How can an antibody grip a surface where greasy helical side chains lie among acidic ones? It has to cover the hydrocarbon without stranding charges away from water. The target here is a phage tail tube assembly chaperone from Pediococcus pentosaceus, and the binder is an antibody Fv. All structures and binding verdicts come from computation, not measurement.

Target: MAVKINAKILGINKPIEVKESNRNLKLAMKLQIKFAENSEIDSDDAMESITGLLEIEEATTEFISTVLRLNEKQQEELEDLDQEETGDLLQEVLSKLLHLDEAEDEDNGEPVKK

Starting design: VH: EVQLQESGPGLVKPSETLSLTCTVSGFSLDTGSTSWVRQPPGKGLEWLGVMLRNGKAYYNSVFKSRLTISKDNSKNQVSLKLSSVTAADTAVYYCARQSILIPTILYWGQGTLVTVSS VL: DIVLTQSPDSLAVSLGERATINCRASESLFKHYLRLLHWFQQKPGQPPKLLIYRVSFRASGIPDRFSGSGSRTDFTLTISSLQAEDVAVYYCHQNKNGVYTFGGGTKVEIK

Computed backbone of the complex, before any changes:
Amino acid sequence: MAVKINAKILGINKPIEVKESNRNLKLAMKLQIKFAENSEIDSDDAMESITGLLEIEEATTEFISTVLRLNEKQQEELEDLDQEETGDLLQEVLSKLLHLDEAEDEDNGEPVKK
Amino acid sequence: EVQLQESGPGLVKPSETLSLTCTVSGFSLDTGSTSWVRQPPGKGLEWLGVMLRNGKAYYNSVFKSRLTISKDNSKNQVSLKLSSVTAADTAVYYCARQSILIPTILYWGQGTLVTVSS
Amino acid sequence: DIVLTQSPDSLAVSLGERATINCRASESLFKHYLRLLHWFQQKPGQPPKLLIYRVSFRASGIPDRFSGSGSRTDFTLTISSLQAEDVAVYYCHQNKNGVYTFGGGTKVEIK
């Protein structure tokens, strides 16, 4: 099974088809766990905040690049996005791949994971 | 299936300690966090605190001086103690689990009413 | 602690009409690419139920008449066509940085 990802913000006009492979689903779940772990931490310590941000940034860009199979040019486009743009793309990938915002009759037509 | 069940005395006398236990099934406490939330009759939700899977707790600053949240992994239980209670502490008390996949509170217990009365 | 201020406190809307609920945070809810603002629905005698997470994503089983939007501090829940089963109290919630909070709630009724 595959989902269609809108990646126009990277200059890719046609939706990218991404397999719902065990590999891609594991990557998505591991990233969600990393976000949950970081949102639970009080970030009053400046060094801890910077370290957490770097870990999230690196994990996020690696996840997007791997799952969307971006070439080097597209990876540079991703690195040039601001944080809000990156967050929007990340949520598009995660929500579609994990079916977090869909019922069976969503407009993308893909089966919903239960 | 994840299930949460609050238990404890329904009636507590003023100035005493309110003590509640949340028994969790369907997951280990080491895999997620558990919050305590209360709702006074006819009023809104008040978040009290969270027990993180690593054993650290965070508390609502209004209640921090009277509140202790603890866990017992062997019993899969999270406990709440609120000291020096008054009638203002009368409320329905919920325990609630934060889901890692949907990173906010997803699972709620049914709640237990605690009345503070002499 | 981050204060969430909801408006209005209560709202009466005719069946089939649009209901709009606002939530304002005392500081930015943006952390690590994400906006950590969520919406809960609570019907009488029930625990709250997750409606919308991270501003705009519907939880499983939530009808598409519910939608969310927002900035980093100002957020909106919209019910595009109010149904009878939507009579409830709606709360915004933030889970940034360990100390979480809820808004004061907005009661939605049929006019």

Numbering runs sequentially along each chain. Binder residues are marked VH or VL, and unmarked residues are the target's. Each trial modifies the incumbent, the best design so far.

Q: Is it correct to say that VL H32->N outperforms the incumbent in predicted binding?

A: Incorrect; performance is on par. In CDR-L1, histidine rests against N38, L53 and I56, while the smaller asparagine keeps only I56. The lost contacts seem to count for little here.

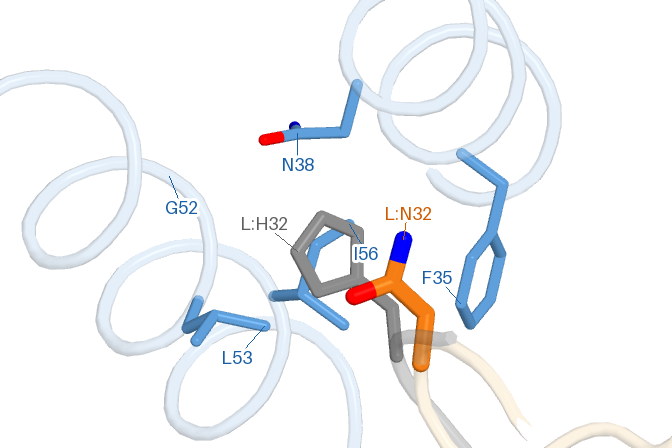
VL H32->N near N38, L53 and I56, with the old side chain gray, the new one orange and target residues blue. In every panel, a dashed line is a polar contact in that particular model; a bond that most other predictions lack is treated as absent in the text.

Q: True or false: with VH L52->W + VL F57->I, the binder is no longer predicted to bind as well as the incumbent.

A: False; predicted binding improves, and both swaps are carried forward. The broad tryptophan in CDR-H2 covers I41 as well as E40, while the CDR-L2 isoleucine keeps S95 but releases Q91. The pose moves, VH R53 engages E40, and VH K56 forms a salt bridge with D42. A closer hold on this acidic loop may explain the gain, though neither swap is tested alone.

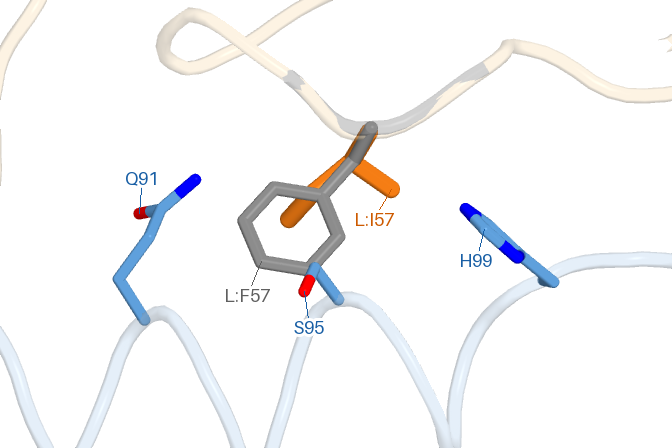
VL F57->I near Q91, S95 and H99, with the old binder laid onto the new pose.

Q: Comment on whether VH S33->R + VL H32->F favours or disfavours predicted binding.

A: It strongly disfavours it. The CDR-H1 serine hydrogen-bonds to E40 and the histidine lies against L53, but the variant cannot be placed reliably. Either larger side chain could be crowding the interface.

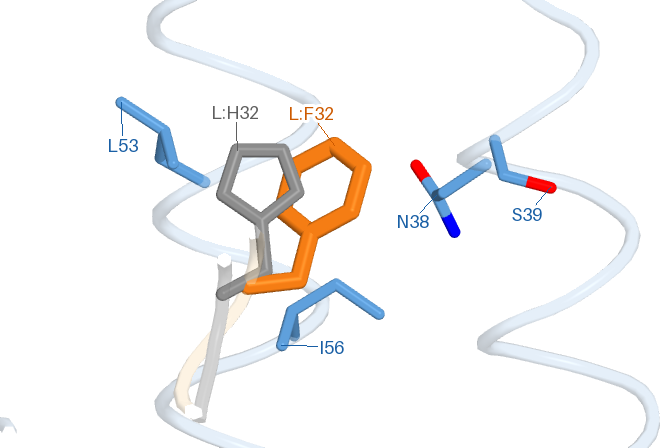
VL H32->F beside N38, S39, L53 and I56.

Q: Can VH I100->L be regarded as beneficial for predicted engagement of the target?

A: No, it is inconsequential. In CDR-H3, leucine settles against A36, which isoleucine only grazes, but this snugger fit brings no clear gain.

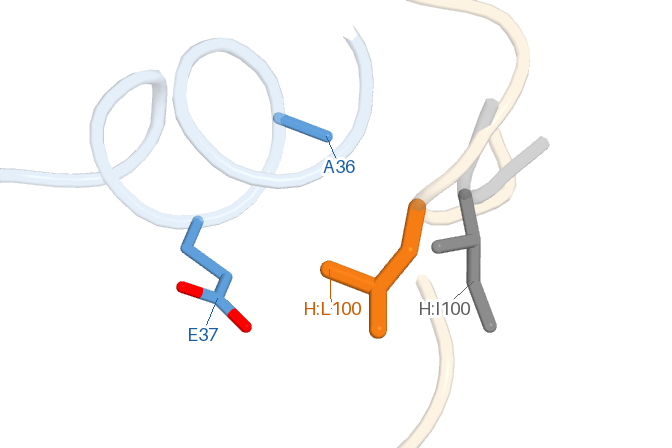
VH I100->L near A36 and E37, with the old binder overlaid on the new pose.

Q: Is it correct to expect VL Y33->F + VL V55->R to outperform the incumbent?

A: Incorrect; predicted performance is level. Phenylalanine keeps the CDR-L1 tyrosine's contacts with I56, E57, T60, Q83, T86 and G87, suggesting that the hydroxyl is dispensable. Arginine replaces an unengaged CDR-L2 valine and pairs with D88, to no net benefit.

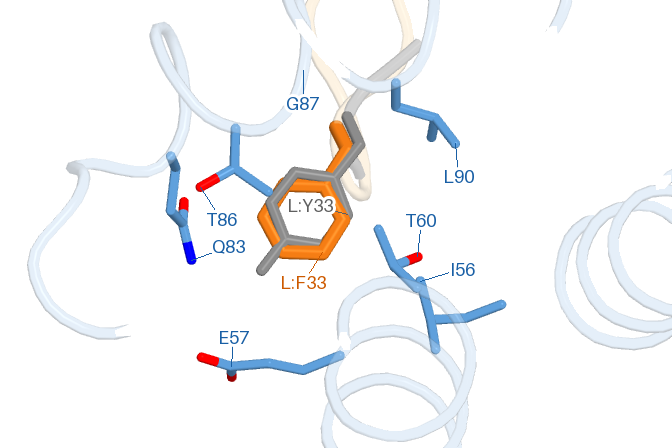
VL Y33->F among I56, E57, T60, Q83, T86 and G87.

Q: True or false: VH S33->I + VL F30->E weakens predicted binding.

A: True, and by a wide margin. No trustworthy pose emerges. Isoleucine cannot supply the serine's hydrogen bond to E40, and glutamate puts negative charge where a CDR-L1 ring lies against Q83 and acidic E84. Either could be responsible.

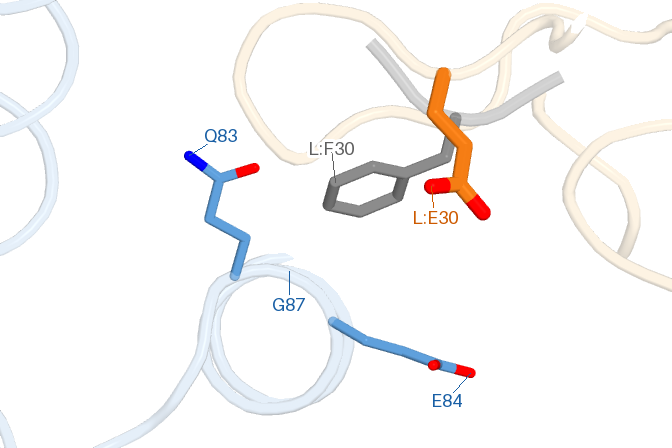
VL F30->E beside Q83, E84 and G87.

Q: Does VL Y33->Q favour or disfavour binding in the model?

A: It disfavours predicted binding. Glutamine gains a hydrogen bond to T60 but loses I56, Q83 and G87. A flexible amide apparently cannot replace a flat ring spanning two helices.

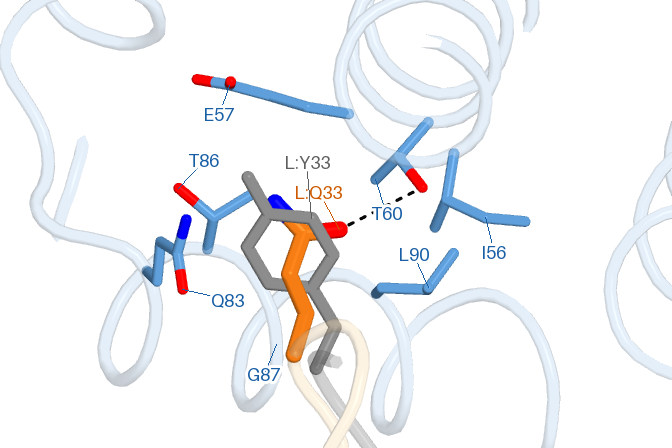
VL Y33->Q among I56, E57, T60, Q83, T86 and G87.

Q: Can VH K56->L + VH Q98->A be expected to benefit engagement?

A: No, predicted binding hardly changes. CDR-H2 gives up its salt bridge to D42, and CDR-H3 its faint touch on S39 and E40. Those contacts may be worth little, or a new hydrogen bond from VL S60 to D101 may compensate.

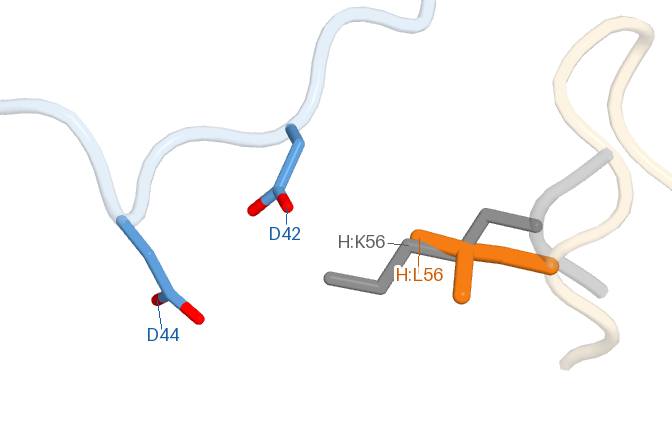
VH K56->L near D42 and D44.

Q: Is it correct to say that VL H32->N, made on the present incumbent, outperforms it in predicted binding?

A: Correct; it does, and the swap is kept. Histidine here leans on L53, whereas asparagine only brushes F35, L53 and I56 in a shifted pose. These contacts do not explain the gain. The same swap is neutral in the starting design, so its value seems to depend on the rest of the binder.

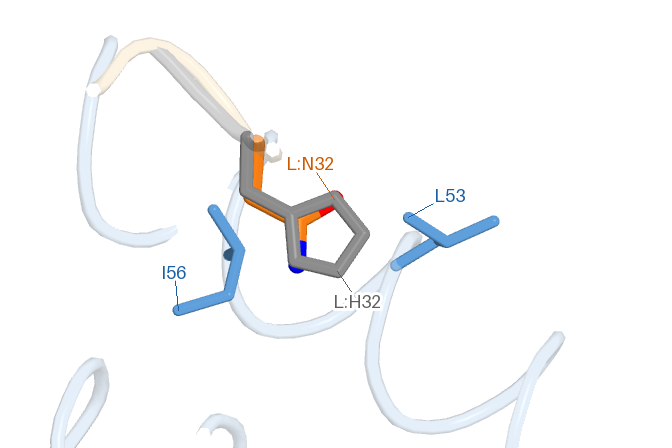
VL H32->N beside L53 and I56.

Q: True or false: with VH I100->L + VH P103->L, predicted binding falls below the incumbent's.

A: False; it rises, and both swaps stay. VH L100 keeps A36 but releases I33, and VH L103 reaches A36 where proline has no lasting contact. As the pose adjusts, VH R53 trades its bond to E40 for the backbone of E37 and S39, and VH Y58 bonds to D42. Two leucines plausibly cover the small, nonpolar alanine well. VH I100->L alone is neutral on an earlier incumbent, but that does not isolate either swap here.

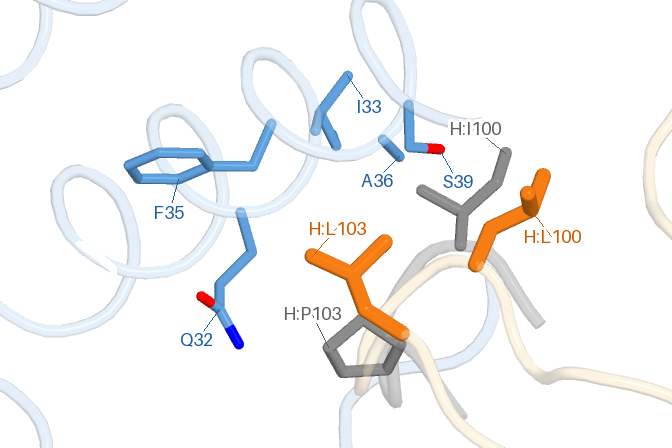
VH I100->L + VH P103->L near I33, F35 and A36.

Q: Comment on whether VH S33->H + VL Y33->S favours or disfavours modelled binding.

A: It disfavours it sharply, leaving the pose uncertain. Histidine adds bulk at the serine that bonds to E40, while the new serine is too short to replace the ring between the helices. The blame cannot be divided.

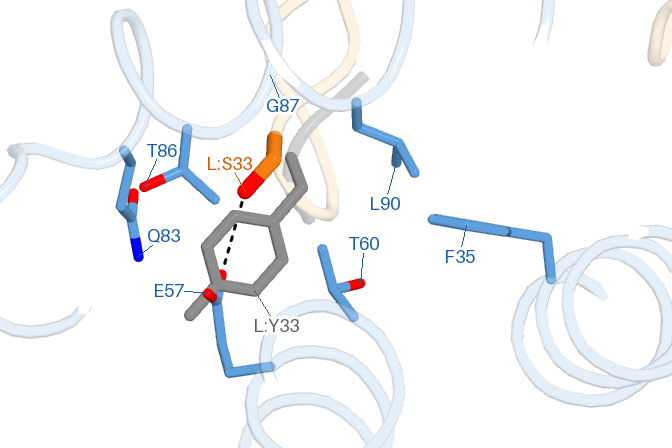
VL Y33->S near E57, T60, Q83, T86 and G87.

Q: Can VH L101->R + VL L36->K be regarded as beneficial for predicted engagement?

A: No, it is highly detrimental. The CDR-H3 leucine makes a backbone hydrogen bond to Q32, which arginine scarcely reaches. VL position 36 has no steady target contact before or after. VH S33 and VH R53 also lose hydrogen bonds, so the added charges may unsettle the wider fit.

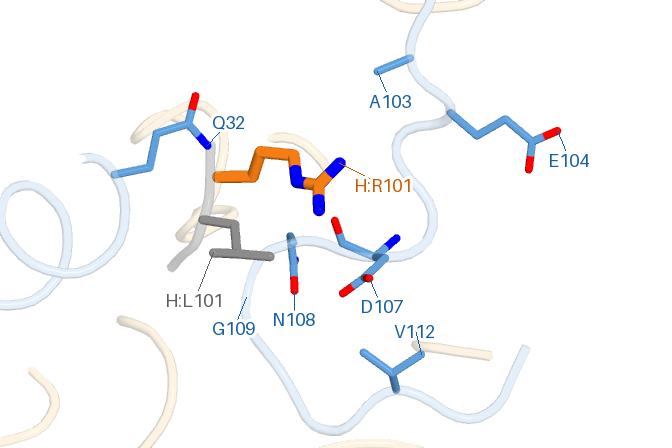
VH L101->R near Q32, E104 and D107.

Q: Is it correct that VH Y58->K + VL N95->D beats the incumbent in predicted binding?

A: Incorrect; they are about even. In CDR-H2, a salt bridge to D42 replaces a hydrogen bond, while the CDR-L3 position stays out of contact. VH S33 loses E40, but VH R53 and VH N54 bond to it through backbone, perhaps balancing the loss.

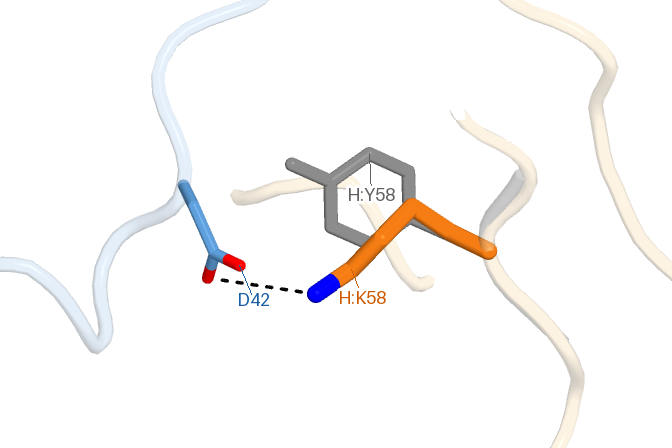
VH Y58->K beside D42, with the old binder superposed on the new pose.

Q: True or false: with VH S33->A + VH Y58->K, the binder is expected to hold the target less well.

A: False; predicted binding is comparable. Alanine has no hydroxyl to offer E40, but lysine again pairs with D42, and VH R53 and VH N54 again pick up E40.

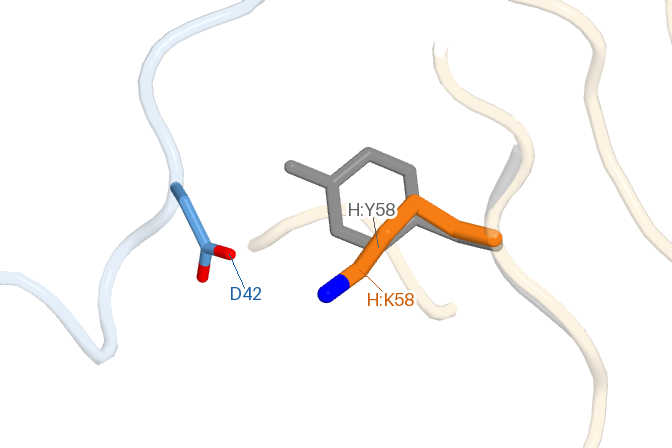
VH Y58->K next to D42, with the old binder laid onto the new pose.

Q: Does VH S33->A alone favour or disfavour predicted binding?

A: It disfavours it heavily. The serine's bond to E40 disappears, as do those from VH R53 to E37 and S39 and from VL R54 to Q32. The previous trial loses these too, so VH K58 appears to compensate there, perhaps through its salt bridge and the VH N54 bond.

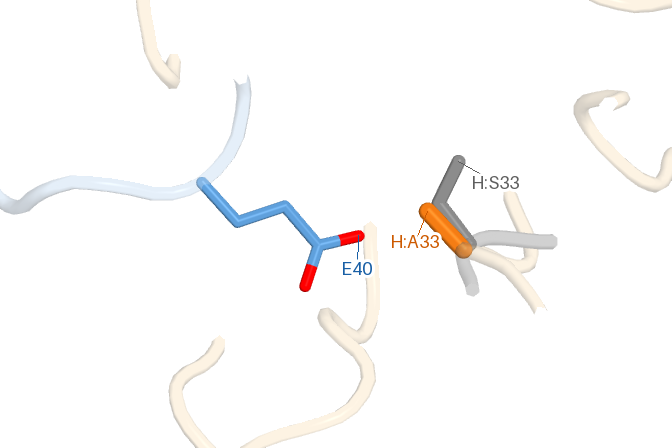
VH S33->A beside E40.

Q: Can VH G32->M + VH L101->R be considered beneficial for modelled engagement?

A: No, it is detrimental. Methionine in CDR-H1 loses the glycine's slight touch on E40. Arginine keeps the backbone bond to Q32 and adds one to the backbone of E104, but VH R53 lets go of E37 and S39, and VL R54 of Q32. The new bond apparently cannot offset these losses.

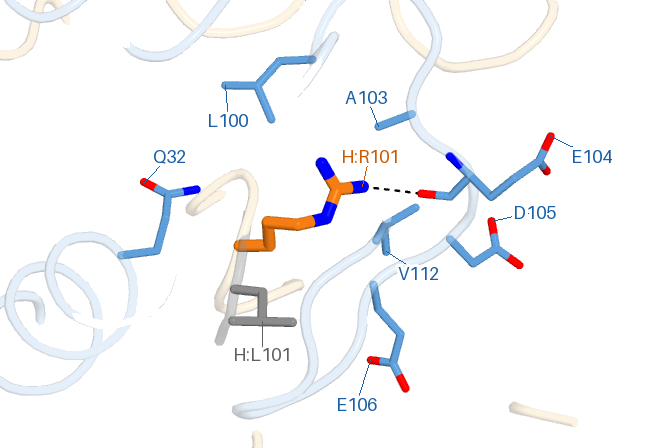
VH L101->R near Q32, E104 and E106.

Q: Is it correct to predict that VH W52->R + VL I57->E outperforms the incumbent?

A: Incorrect; its predicted binding is far weaker. Arginine keeps E40 but gives up the tryptophan's contacts with I41 and D42, while glutamate exchanges packing on S95 for a hydrogen bond to Q91. VH S33 and VH R53 lose hydrogen bonds too. Even beside an acidic loop, broad coverage may matter more than opposite charge, though the swaps are not separated.

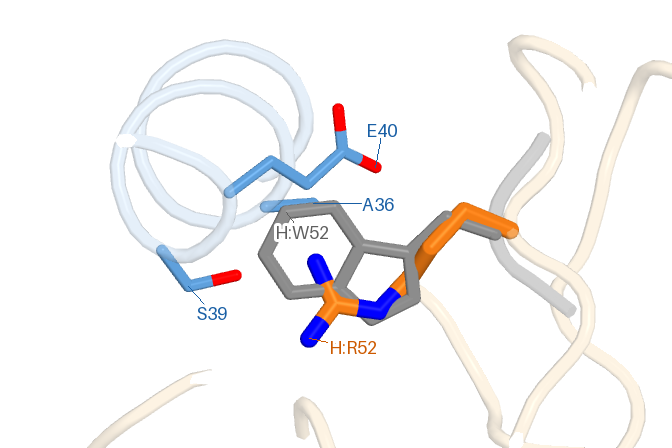
VH W52->R near A36, S39 and E40, with the old binder overlaid on the new pose.

The best design overall carries VH L52->W + VH I100->L + VH P103->L + VL H32->N + VL F57->I. Its predicted binding is far better than the starting design's, and its modelled interface is moderately confident.

Final design: VH: EVQLQESGPGLVKPSETLSLTCTVSGFSLDTGSTSWVRQPPGKGLEWLGVMWRNGKAYYNSVFKSRLTISKDNSKNQVSLKLSSVTAADTAVYYCARQSLLILTILYWGQGTLVTVSS VL: DIVLTQSPDSLAVSLGERATINCRASESLFKNYLRLLHWFQQKPGQPPKLLIYRVSIRASGIPDRFSGSGSRTDFTLTISSLQAEDVAVYYCHQNKNGVYTFGGGTKVEIK

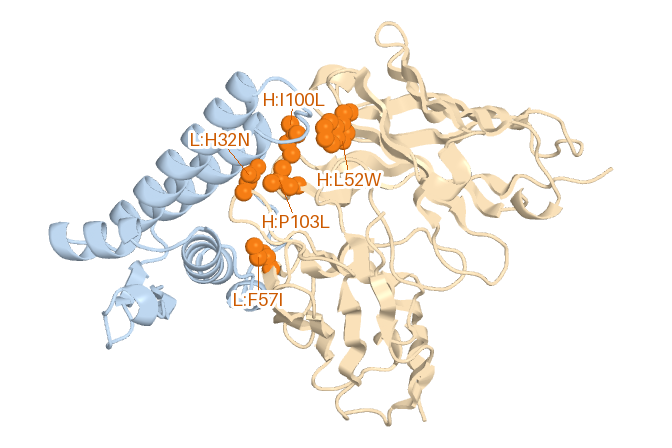
The final complex, with the target pale blue, the binder pale orange and side chains that differ from the start as orange spheres.

At the target's acidic loop, the predictions favour a broad ring at VH 52 over E40, I41 and D42, a small hydroxyl at VH 33 for E40, and VH R53 bonding to the nearby backbone. On the helices, they favour leucines at VH 100 and VH 103 against A36, and an aromatic ring at VL 33 between I56 and G87. The best design also keeps VL F30 against Q83 and E84, nonpolar VL I57 on S95, and a compact asparagine at VL 32.

The predictions argue against a polar replacement for the VL 33 ring, and against losing the VH 33 hydroxyl without compensation. Bulk at VH 33, arginine at VH 52 or VH 101, and glutamate at VL 30 or VL 57 also look risky, although each appears only in paired swaps. Acidic as this target is, no variant that adds positive charge improves predicted binding.